Q: The target is a STAS/SEC14 domain-containing protein from an unclassified Gilvibacter, possibly a single domain of it.

Target sequence: MYFEDSSYSDLVLKKISLPYGNFYFLENVVVTEIAQGVTFTLEKARPVIDAALEFYGPDKKLGYVSNRKNNYAVAPQDWLRFFKEREILGAIGLVAYTPIGFTNIILEKLFIRTKIQRFTNLDMAISWTSQQMRAARLIS

Starting minibinder: MSKEDEKEVARLNKAMASGKLSKIETIESAIITNEYNYKKAVEDGDESLKKAAGDQIVNLKEFLKEVKEEEAQ

In silico complex, binder last:
């Protein structure tokens, strides 16, 4: 399902709509939906990263949910640079619906140190990721 | 994409997830899987998916080259 059809659609605190995707800021999770056929690069991600830092503050760790309802490309080099330069993500929920979506998730799990879980249900992904952020907060 | 192609993609995903493949073998398997996705996009006339799959194949080939160079050092 798309995010706007999810159980969390009424909990959006801020929405960013760009030509290459929609980005939804919840309490402690950012949900991303990239447009069909886009190559999603670090340059495209940067305005959203900057908006998240301004909105949540620089000290808050966030959950990241990628709802991969559309098919898009992501260069592994960009993801590696993103995660090495930014340790603001405490957990990552990846929702895939196709065999190619699973291929990309498997590859990302090999190279990314942040806790990643695969899902086939968007509500479950948001719930799990948000819970990881609450647990991480109790330790700090 | 044929039923045989779908079975091969599923086999490659299972192999990649097994933990038995090297990083190089995993990237190589991801390239093959994206080539099947490209073939499906061509067959379906889906220009957006064709672009995404084509771009991903190029990205993965460049990544493979970088990983091979790092392992050779």
């Amino acid at each position: 399902m798309y995010f706007e059809d999810s159980s969390y659609s009424d909990l959006v605190l801020k929405k960013i709509s760009l030509p290459y995707g929609n980005f939804y800021f919840l309490e402690n999770v950012v949900v991303t939906e990239i447009a069909q056929g886009v190559t999603f690069t670090l340059e495209k991600a940067r305005p959203v990263i900057d908006a998240a830092l301004e909105f949540y503050g620089p000290d808050k760790k966030l959950g990241y949910v990628s709802n991969r309802k559309n098919n898009y490309a992501v260069a592994p080099q960009d993801w590696l640079r993103f995660f090495k330069e930014r340790e603001i993500l405490g957990a990552i929920g990846l929702v895939a619906y196709t065999p190619i979506g699973f291929t990309n998730i498997i590859l990302e799990k090999l190279f990314i140190r942040t806790k990643i879980q695969r899902f086939t249900n968007l509500d479950m992904a948001i719930s799990w990721t948000s819970q990881q952020m609450r647990a991480a907060r109790l330790i700090s | 994409m044929s039923k045989e192609d779908e079975k091969e993609v599923a086999r490659l995903n299972k192999a990649m997830a097994s933990g038995k493949l090297s990083k190089i073998e995993t990237i190589e398997s991801a390239i093959i899987t994206n080539e099947y996705n490209y073939k499906k996009a061509v067959e379906d006339g889906d220009e957006s998916l064709k672009k995404a799959a084509g771009d991903q194949i190029v990205n993965l080939k460049e990544f493979l080259k970088e990983v091979k160079e790092e392992e050779a050092q």

A: The structures and binding effects discussed here are computed estimates, untested by experiment.

Q: Suppose M16V, S48E and F63Y go in together. What happens to binding?

A: Predicted binding decreases, and the starting design remains the reference. Binder Met16 originally rests on target Thr103 and Ile106, Ser48 grazes target Gln36 and Gly37, and Phe63 lies against target Pro76, Gln77, Leu80 and Phe111. The variant has no reliable bound arrangement, so its contacts cannot show which substitution hurts.

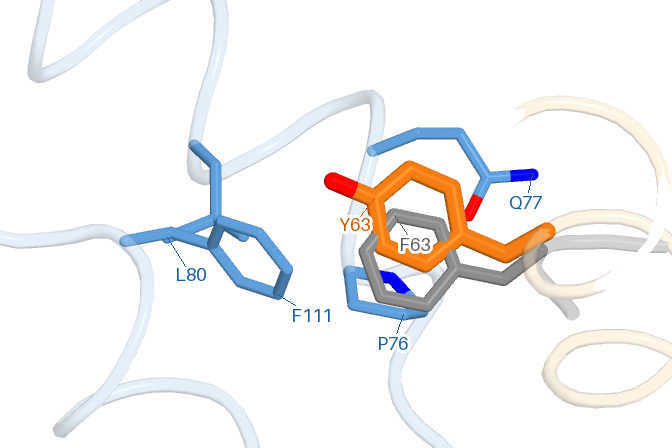
F63Y beside target Pro76, Gln77, Leu80 and Phe111, with the old side chain gray, the new one orange and the target blue. Throughout, dashed lines are the polar contacts of just the one model drawn; a bond that most other predictions lack is treated as absent in the text.

Q: How do K23W, N37M and A52Y alter recognition of the target?

A: Modelled recognition worsens, so they are dropped. In the reference, binder Lys23 meets target Phe111, Asn37 meets target Ile100, and Ala52 meets target Tyr72. The larger replacements may crowd the interface, but the complex is too uncertain to tell.

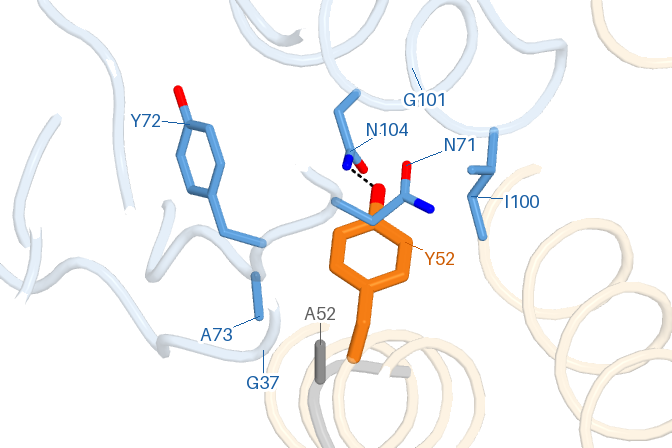
A52Y with target Asn71, Tyr72, Ala73 and Ile100.

Q: Does I27L give better affinity than the reference has?

A: No, predicted affinity is about equal, and Ile27 stays. This helix 2 isoleucine only brushes target Leu107 and Phe111, whereas leucine settles against Leu107. Binder Asn13 also reaches target Phe102, and binder Thr33 hydrogen-bonds to target Thr103, without evident benefit.

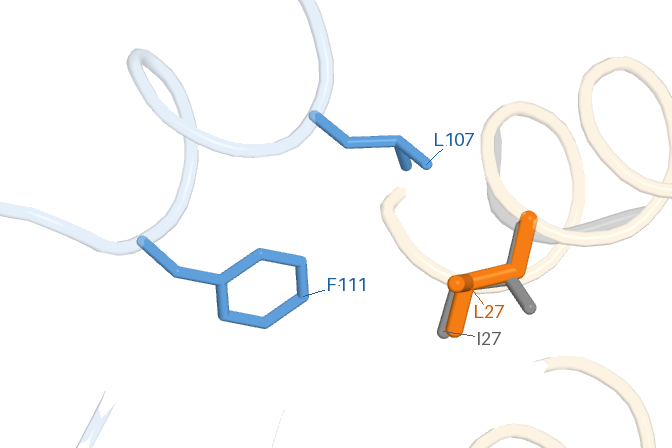
I27L near target Leu107 and Phe111.

Q: Does binding survive N13E, N37Q and E62A intact?

A: Yes, it is predicted to improve, making this the new reference. Binder position 13, in helix 1, trades a hydrogen bond to target Thr103 for packing against Pro99. Binder Gln37 keeps the contact with target Ile100, and position 62 still only skims target Gln77. That glutamine gains a backbone hydrogen bond with binder Asn59 but loses its packing with binder Glu66. No single substitution can claim the gain.

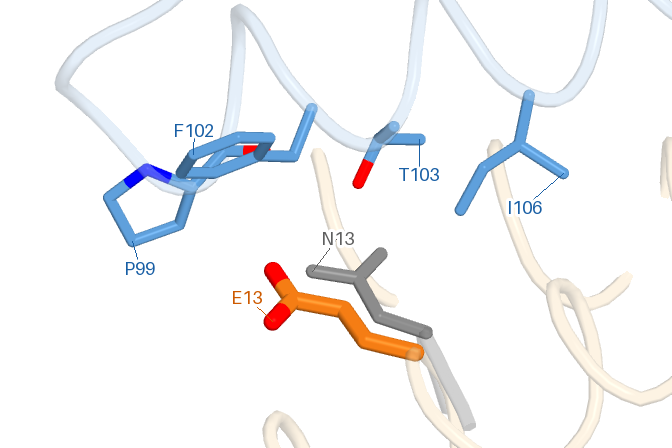
N13E with target Pro99, Phe102, Thr103 and Ile106.

Q: Relative to the reference, is the variant with E6R, V9L and S48G tighter or looser?

A: Tighter, by prediction, and all three carry forward. Binder Leu9 reaches target Ile100, which valine did not, plausibly burying more nonpolar surface. Gly48 eases away from target Gln36, and position 6 has no steady contact either way. Binder Asp46 now hydrogen-bonds to target Gln36, while binder Glu66 packs and hydrogen-bonds with target Gln77, which loses its bond to Asn59.

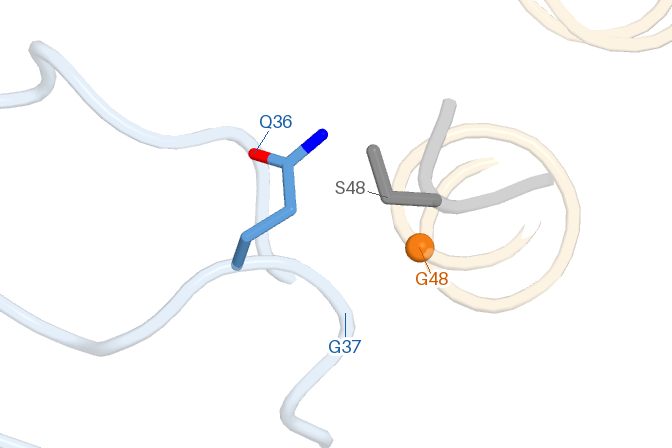
S48G beside target Gln36 and Gly37.

Q: What happens to binding with L9F, K23S and D55N?

A: Predicted binding falls sharply, and the reference stands. Binder Phe9 still meets target Ile100, and Asn55 keeps the hydrogen bond to target Thr39. However, Ser23 hardly reaches target Leu110, where lysine lay across both Leu110 and Phe111. Losing that long hydrocarbon stem may matter, though the ring at 9 or the lost charge at 55 could too.

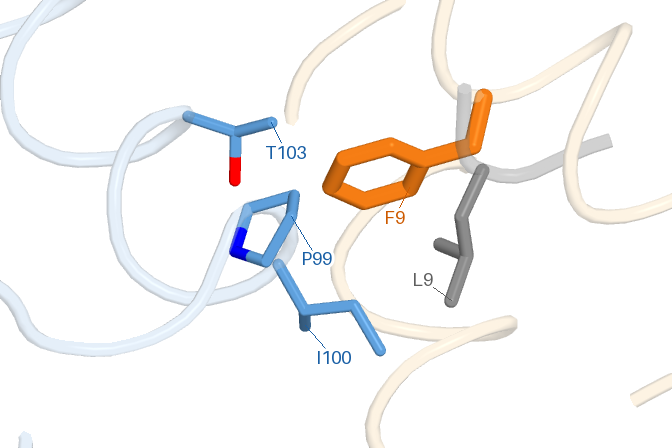
L9F with target Pro99, Ile100 and Thr103.

Q: How does E66D alter recognition?

A: Modelled recognition is essentially unchanged, so Glu66 stays. The shorter acid in helix 3 keeps the hydrogen bond to target Gln77 but no longer packs against it, while binder Val67 gains contact with target Phe111. Either acid seems adequate.

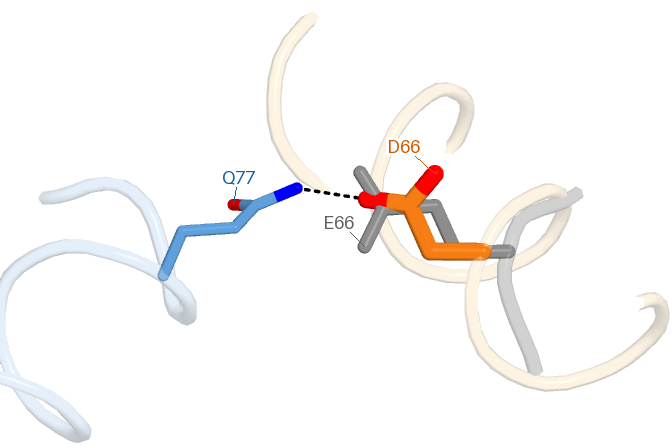
E66D beside target Gln77.

Q: Does A10L give better affinity?

A: No, computed affinity is about the same, and it is not kept. Neither residue at this helix 1 position steadily contacts the target, so the extra bulk presumably has nothing to cover.

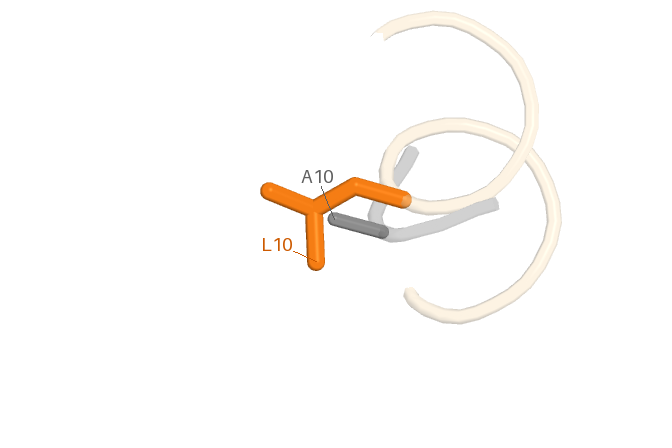
A10L, with no target residue close enough to draw.

Q: Does binding survive D46K, L49N and F63M?

A: No, it is predicted to weaken greatly, and the set is discarded. Binder Lys46 loses the loop's hydrogen bond to target Gln36, although Asn49 bonds to target Gln36 and Asn71 while keeping leucine's packing on Asn71. Met63 retains phenylalanine's partners except target Leu80. Elsewhere, binder Glu13 and Leu60 gain packing, while Met16, Thr33 and Glu66 lose some. A flexible methionine may fill its patch less well than a ring.

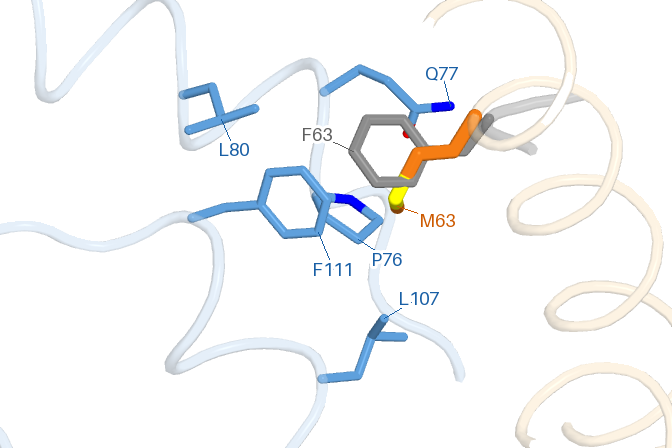
F63M among target Pro76, Gln77, Leu80, Leu107 and Phe111.

Q: Is the variant with E13Y and N59R tighter or looser?

A: Much looser in the prediction, so neither is kept. Binder Tyr13 leaves target Pro99 for Phe102, Thr103 and Ile106. Binder Arg59 adds target Thr39 to asparagine's contact with Ala75, while binder Ala52 slips off target Asn71. The broader contacts do not explain the decline.

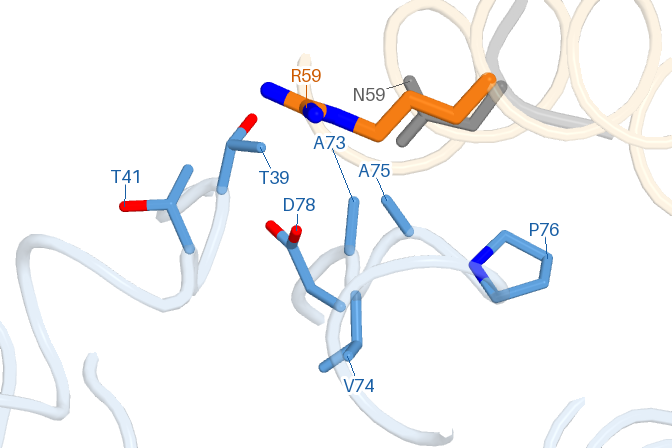
N59R with target Thr39, Val74, Ala75 and Asp78.

Q: Suppose A52K, Q56L and N59S go in. What happens to binding?

A: Predicted binding drops steeply, and the reference holds. Along its helix 3, Ala52 sits against target Asn71 and Tyr72, Gln56 lies on target Ala73 and hydrogen-bonds to the Val74 backbone, and Asn59 meets target Ala75. Leucine's side chain cannot make that bond, a possible cause, but no dependable complex emerges to confirm it.

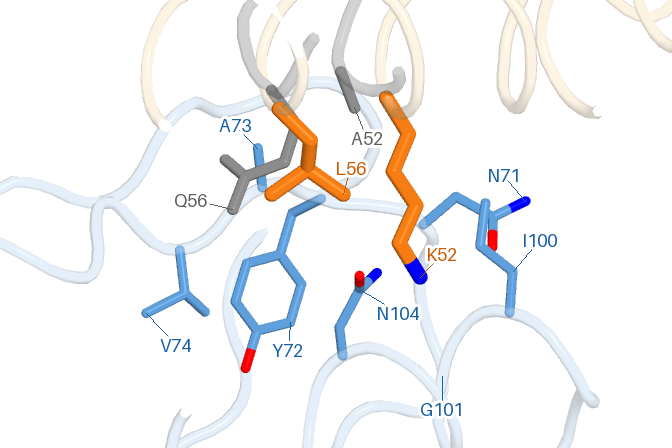
A52K and Q56L with target Asn71, Tyr72, Ala73, Val74 and Asn104.

Q: How do T33I and E66D alter recognition?

A: Modelled recognition improves, and both join the reference. Binder Ile33, in helix 2, keeps threonine's contact with target Thr103 and adds Pro99. Asp66 retains only the hydrogen bond to target Gln77, and binder Gln56 gains one to target Asn104. Since E66D alone is neutral, T33I probably drives the gain, its nonpolar branch suiting the proline ring.

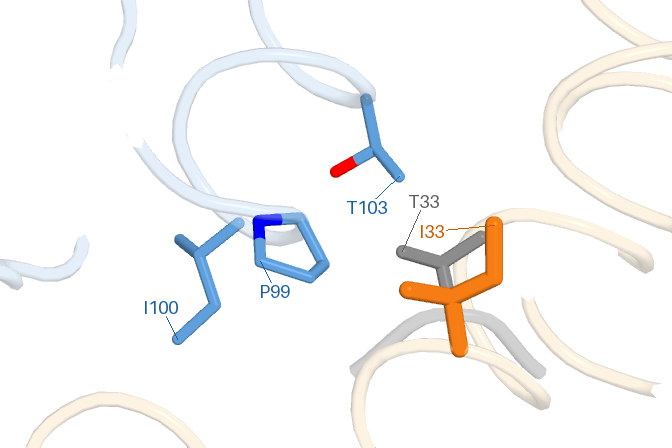
T33I with target Pro99, Ile100 and Thr103.

Q: Do T26V and G48L give better affinity?

A: No, predicted affinity is poorer, and both are dropped. Binder Val26 meets target Leu107 and Leu110 just as threonine does. Binder Leu48 presses on target Gln36 and Gly37, which glycine only grazes. That loop may prefer room, though the two effects cannot be separated.

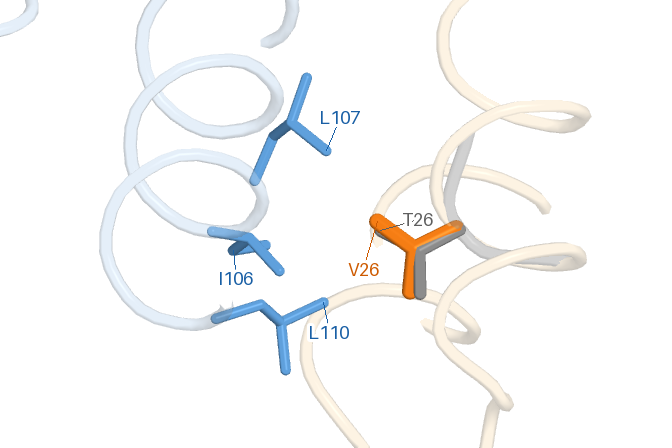
T26V beside target Ile106, Leu107 and Leu110.

Q: Does binding survive A52F, F63L and V67W?

A: No, the prediction is far weaker, leaving the reference unchanged. Binder Phe52 keeps target Tyr72 but exchanges Asn71 for Ala73 and Ile100. Of Phe63's partners, Leu63 keeps only target Phe111, while Trp67 covers target Leu110 and Phe111, the latter only brushed by valine. Binder Ala30 gains target Leu107, but Leu49 and Leu60 lose their packing and Gln56 its backbone bond, suggesting that helix 3 is unseated.

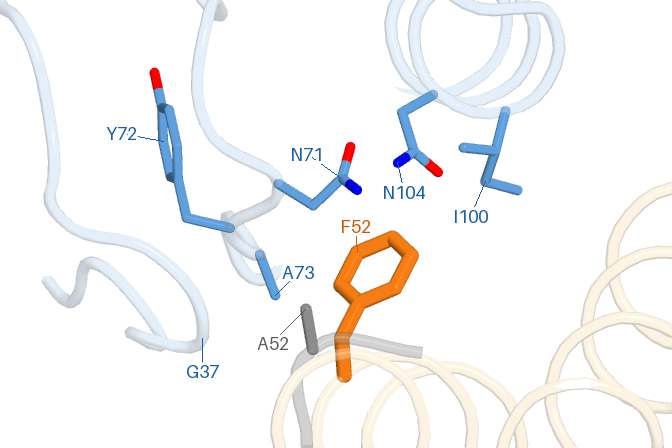
A52F with target Asn71, Tyr72, Ala73 and Ile100.

Q: Is the variant with M16R and D55N tighter or looser?

A: Far looser, as computed, so it is set aside. Binder Arg16 keeps target Thr103, loses Ile106 and brings its positive charge near target Arg118, probably a repulsive pairing. Binder Asn55 still bonds to target Thr39, and contacts reshuffle along helices 2 and 3. D55N appears in both this steep decline and an earlier one, so it remains a suspect too.

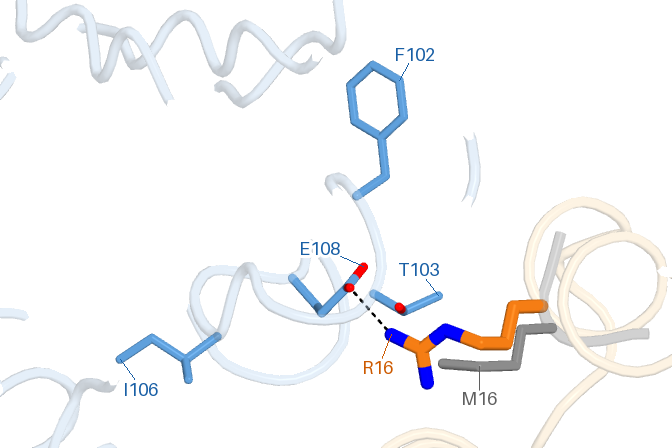
M16R with target Phe102, Thr103, Ile106 and Glu108.

Q: What happens to binding with A52L, F63Y and D66L?

A: Predicted binding decreases greatly, and none is kept. The substitutions enlarge binder Ala52 beside target Asn71 and Tyr72, add a hydroxyl to the closely packed Phe63, and remove the acid that bonds to target Gln77. Without a trustworthy bound model, the cause stays open.

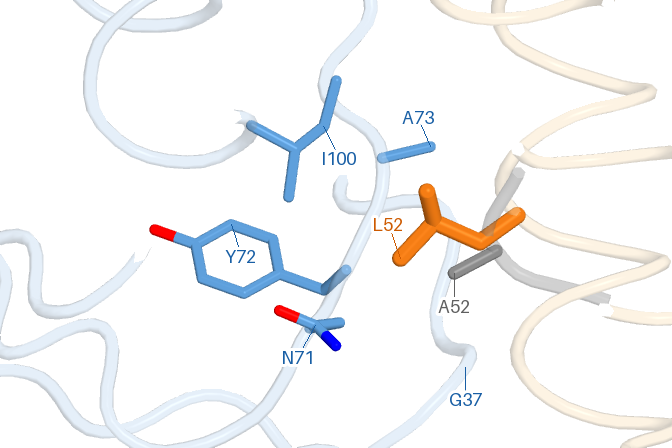
A52L with target Gly37, Asn71, Tyr72, Ala73 and Ile100.

Q: How does A17F alter recognition?

A: Modelled recognition worsens greatly, so Ala17 stays. This helix 1 alanine lightly touches target Phe102 and Ile106, whereas phenylalanine lies against both and Arg118. Binder Glu13 picks up target Pro99, but binder Leu60 loses target Pro76. The ring may act as a wedge, shifting the binder.

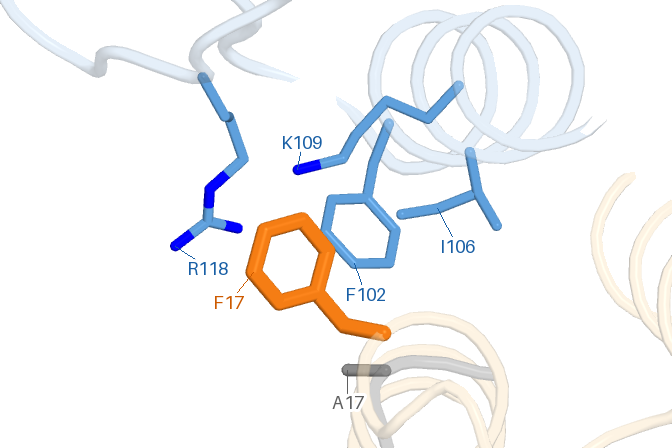
A17F with target Phe102, Ile106, Lys109 and Arg118.

Q: Does Y36L give better affinity?

A: Yes, predicted affinity is better, and this becomes the reference. Neither residue at this helix 2 position steadily touches the target, though binder Met16 gains contact with target Phe102. The effect may be indirect, and the contacts do not establish its cause.

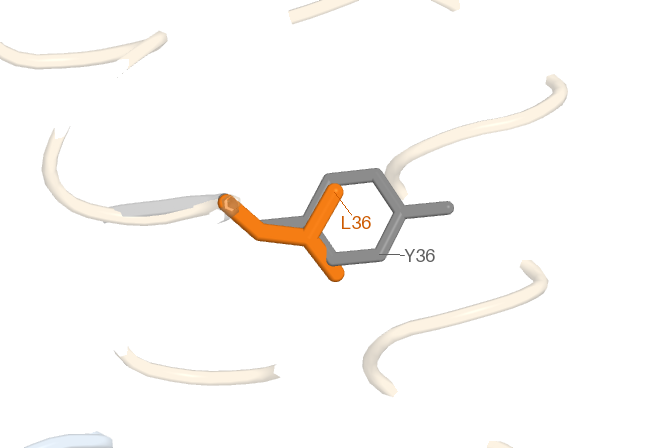
Y36L, with no target residue near enough to draw.

Q: Which design comes out best overall?

A: The one from that round, carrying E6R, V9L, N13E, T33I, Y36L, N37Q, S48G, E62A and E66D. It is predicted to bind far better than the start, with a confidently modelled interface.

Its sequence: MSKEDRKELARLEKAMASGKLSKIETIESAIIINELQYKKAVEDGDEGLKKAAGDQIVNLKAFLKDVKEEEAQ

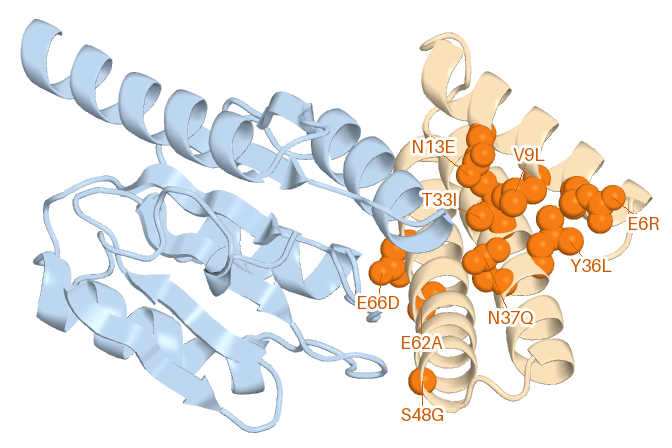
The whole final complex, with the target pale blue, the binder pale orange and side chains that differ from the start as orange spheres.

Q: What does this target want from a binder?

A: The predictions favor nonpolar coverage of the target helix from Pro99 to Phe111. Binder Leu9 and Ile33 supply it at Pro99, Met16 at Phe102, Thr103 and Ile106, and the stem of Lys23 at Leu110 and Phe111. Binder Glu13, Thr26, Ala30, Gln37 and Val67 fill in around them.

On binder helix 3, they favor Phe63 against target Pro76, Gln77, Leu80 and Phe111, with Leu49, Asn59 and Leu60 packing along target Asn71 to Pro76. Polar side chains suit the hydrogen-bonding sites: binder Asp55 for target Thr39, and Gln56 for the target's Val74 backbone and Asn104.

They also favor small residues at binder positions 17, 48 and 52, and disfavor positive charge at 16 or replacing Phe63. Of these cautions, only the one at 17 rests on a lone substitution, and the others are inferred from combinations. Added contact alone does not reliably improve predicted binding.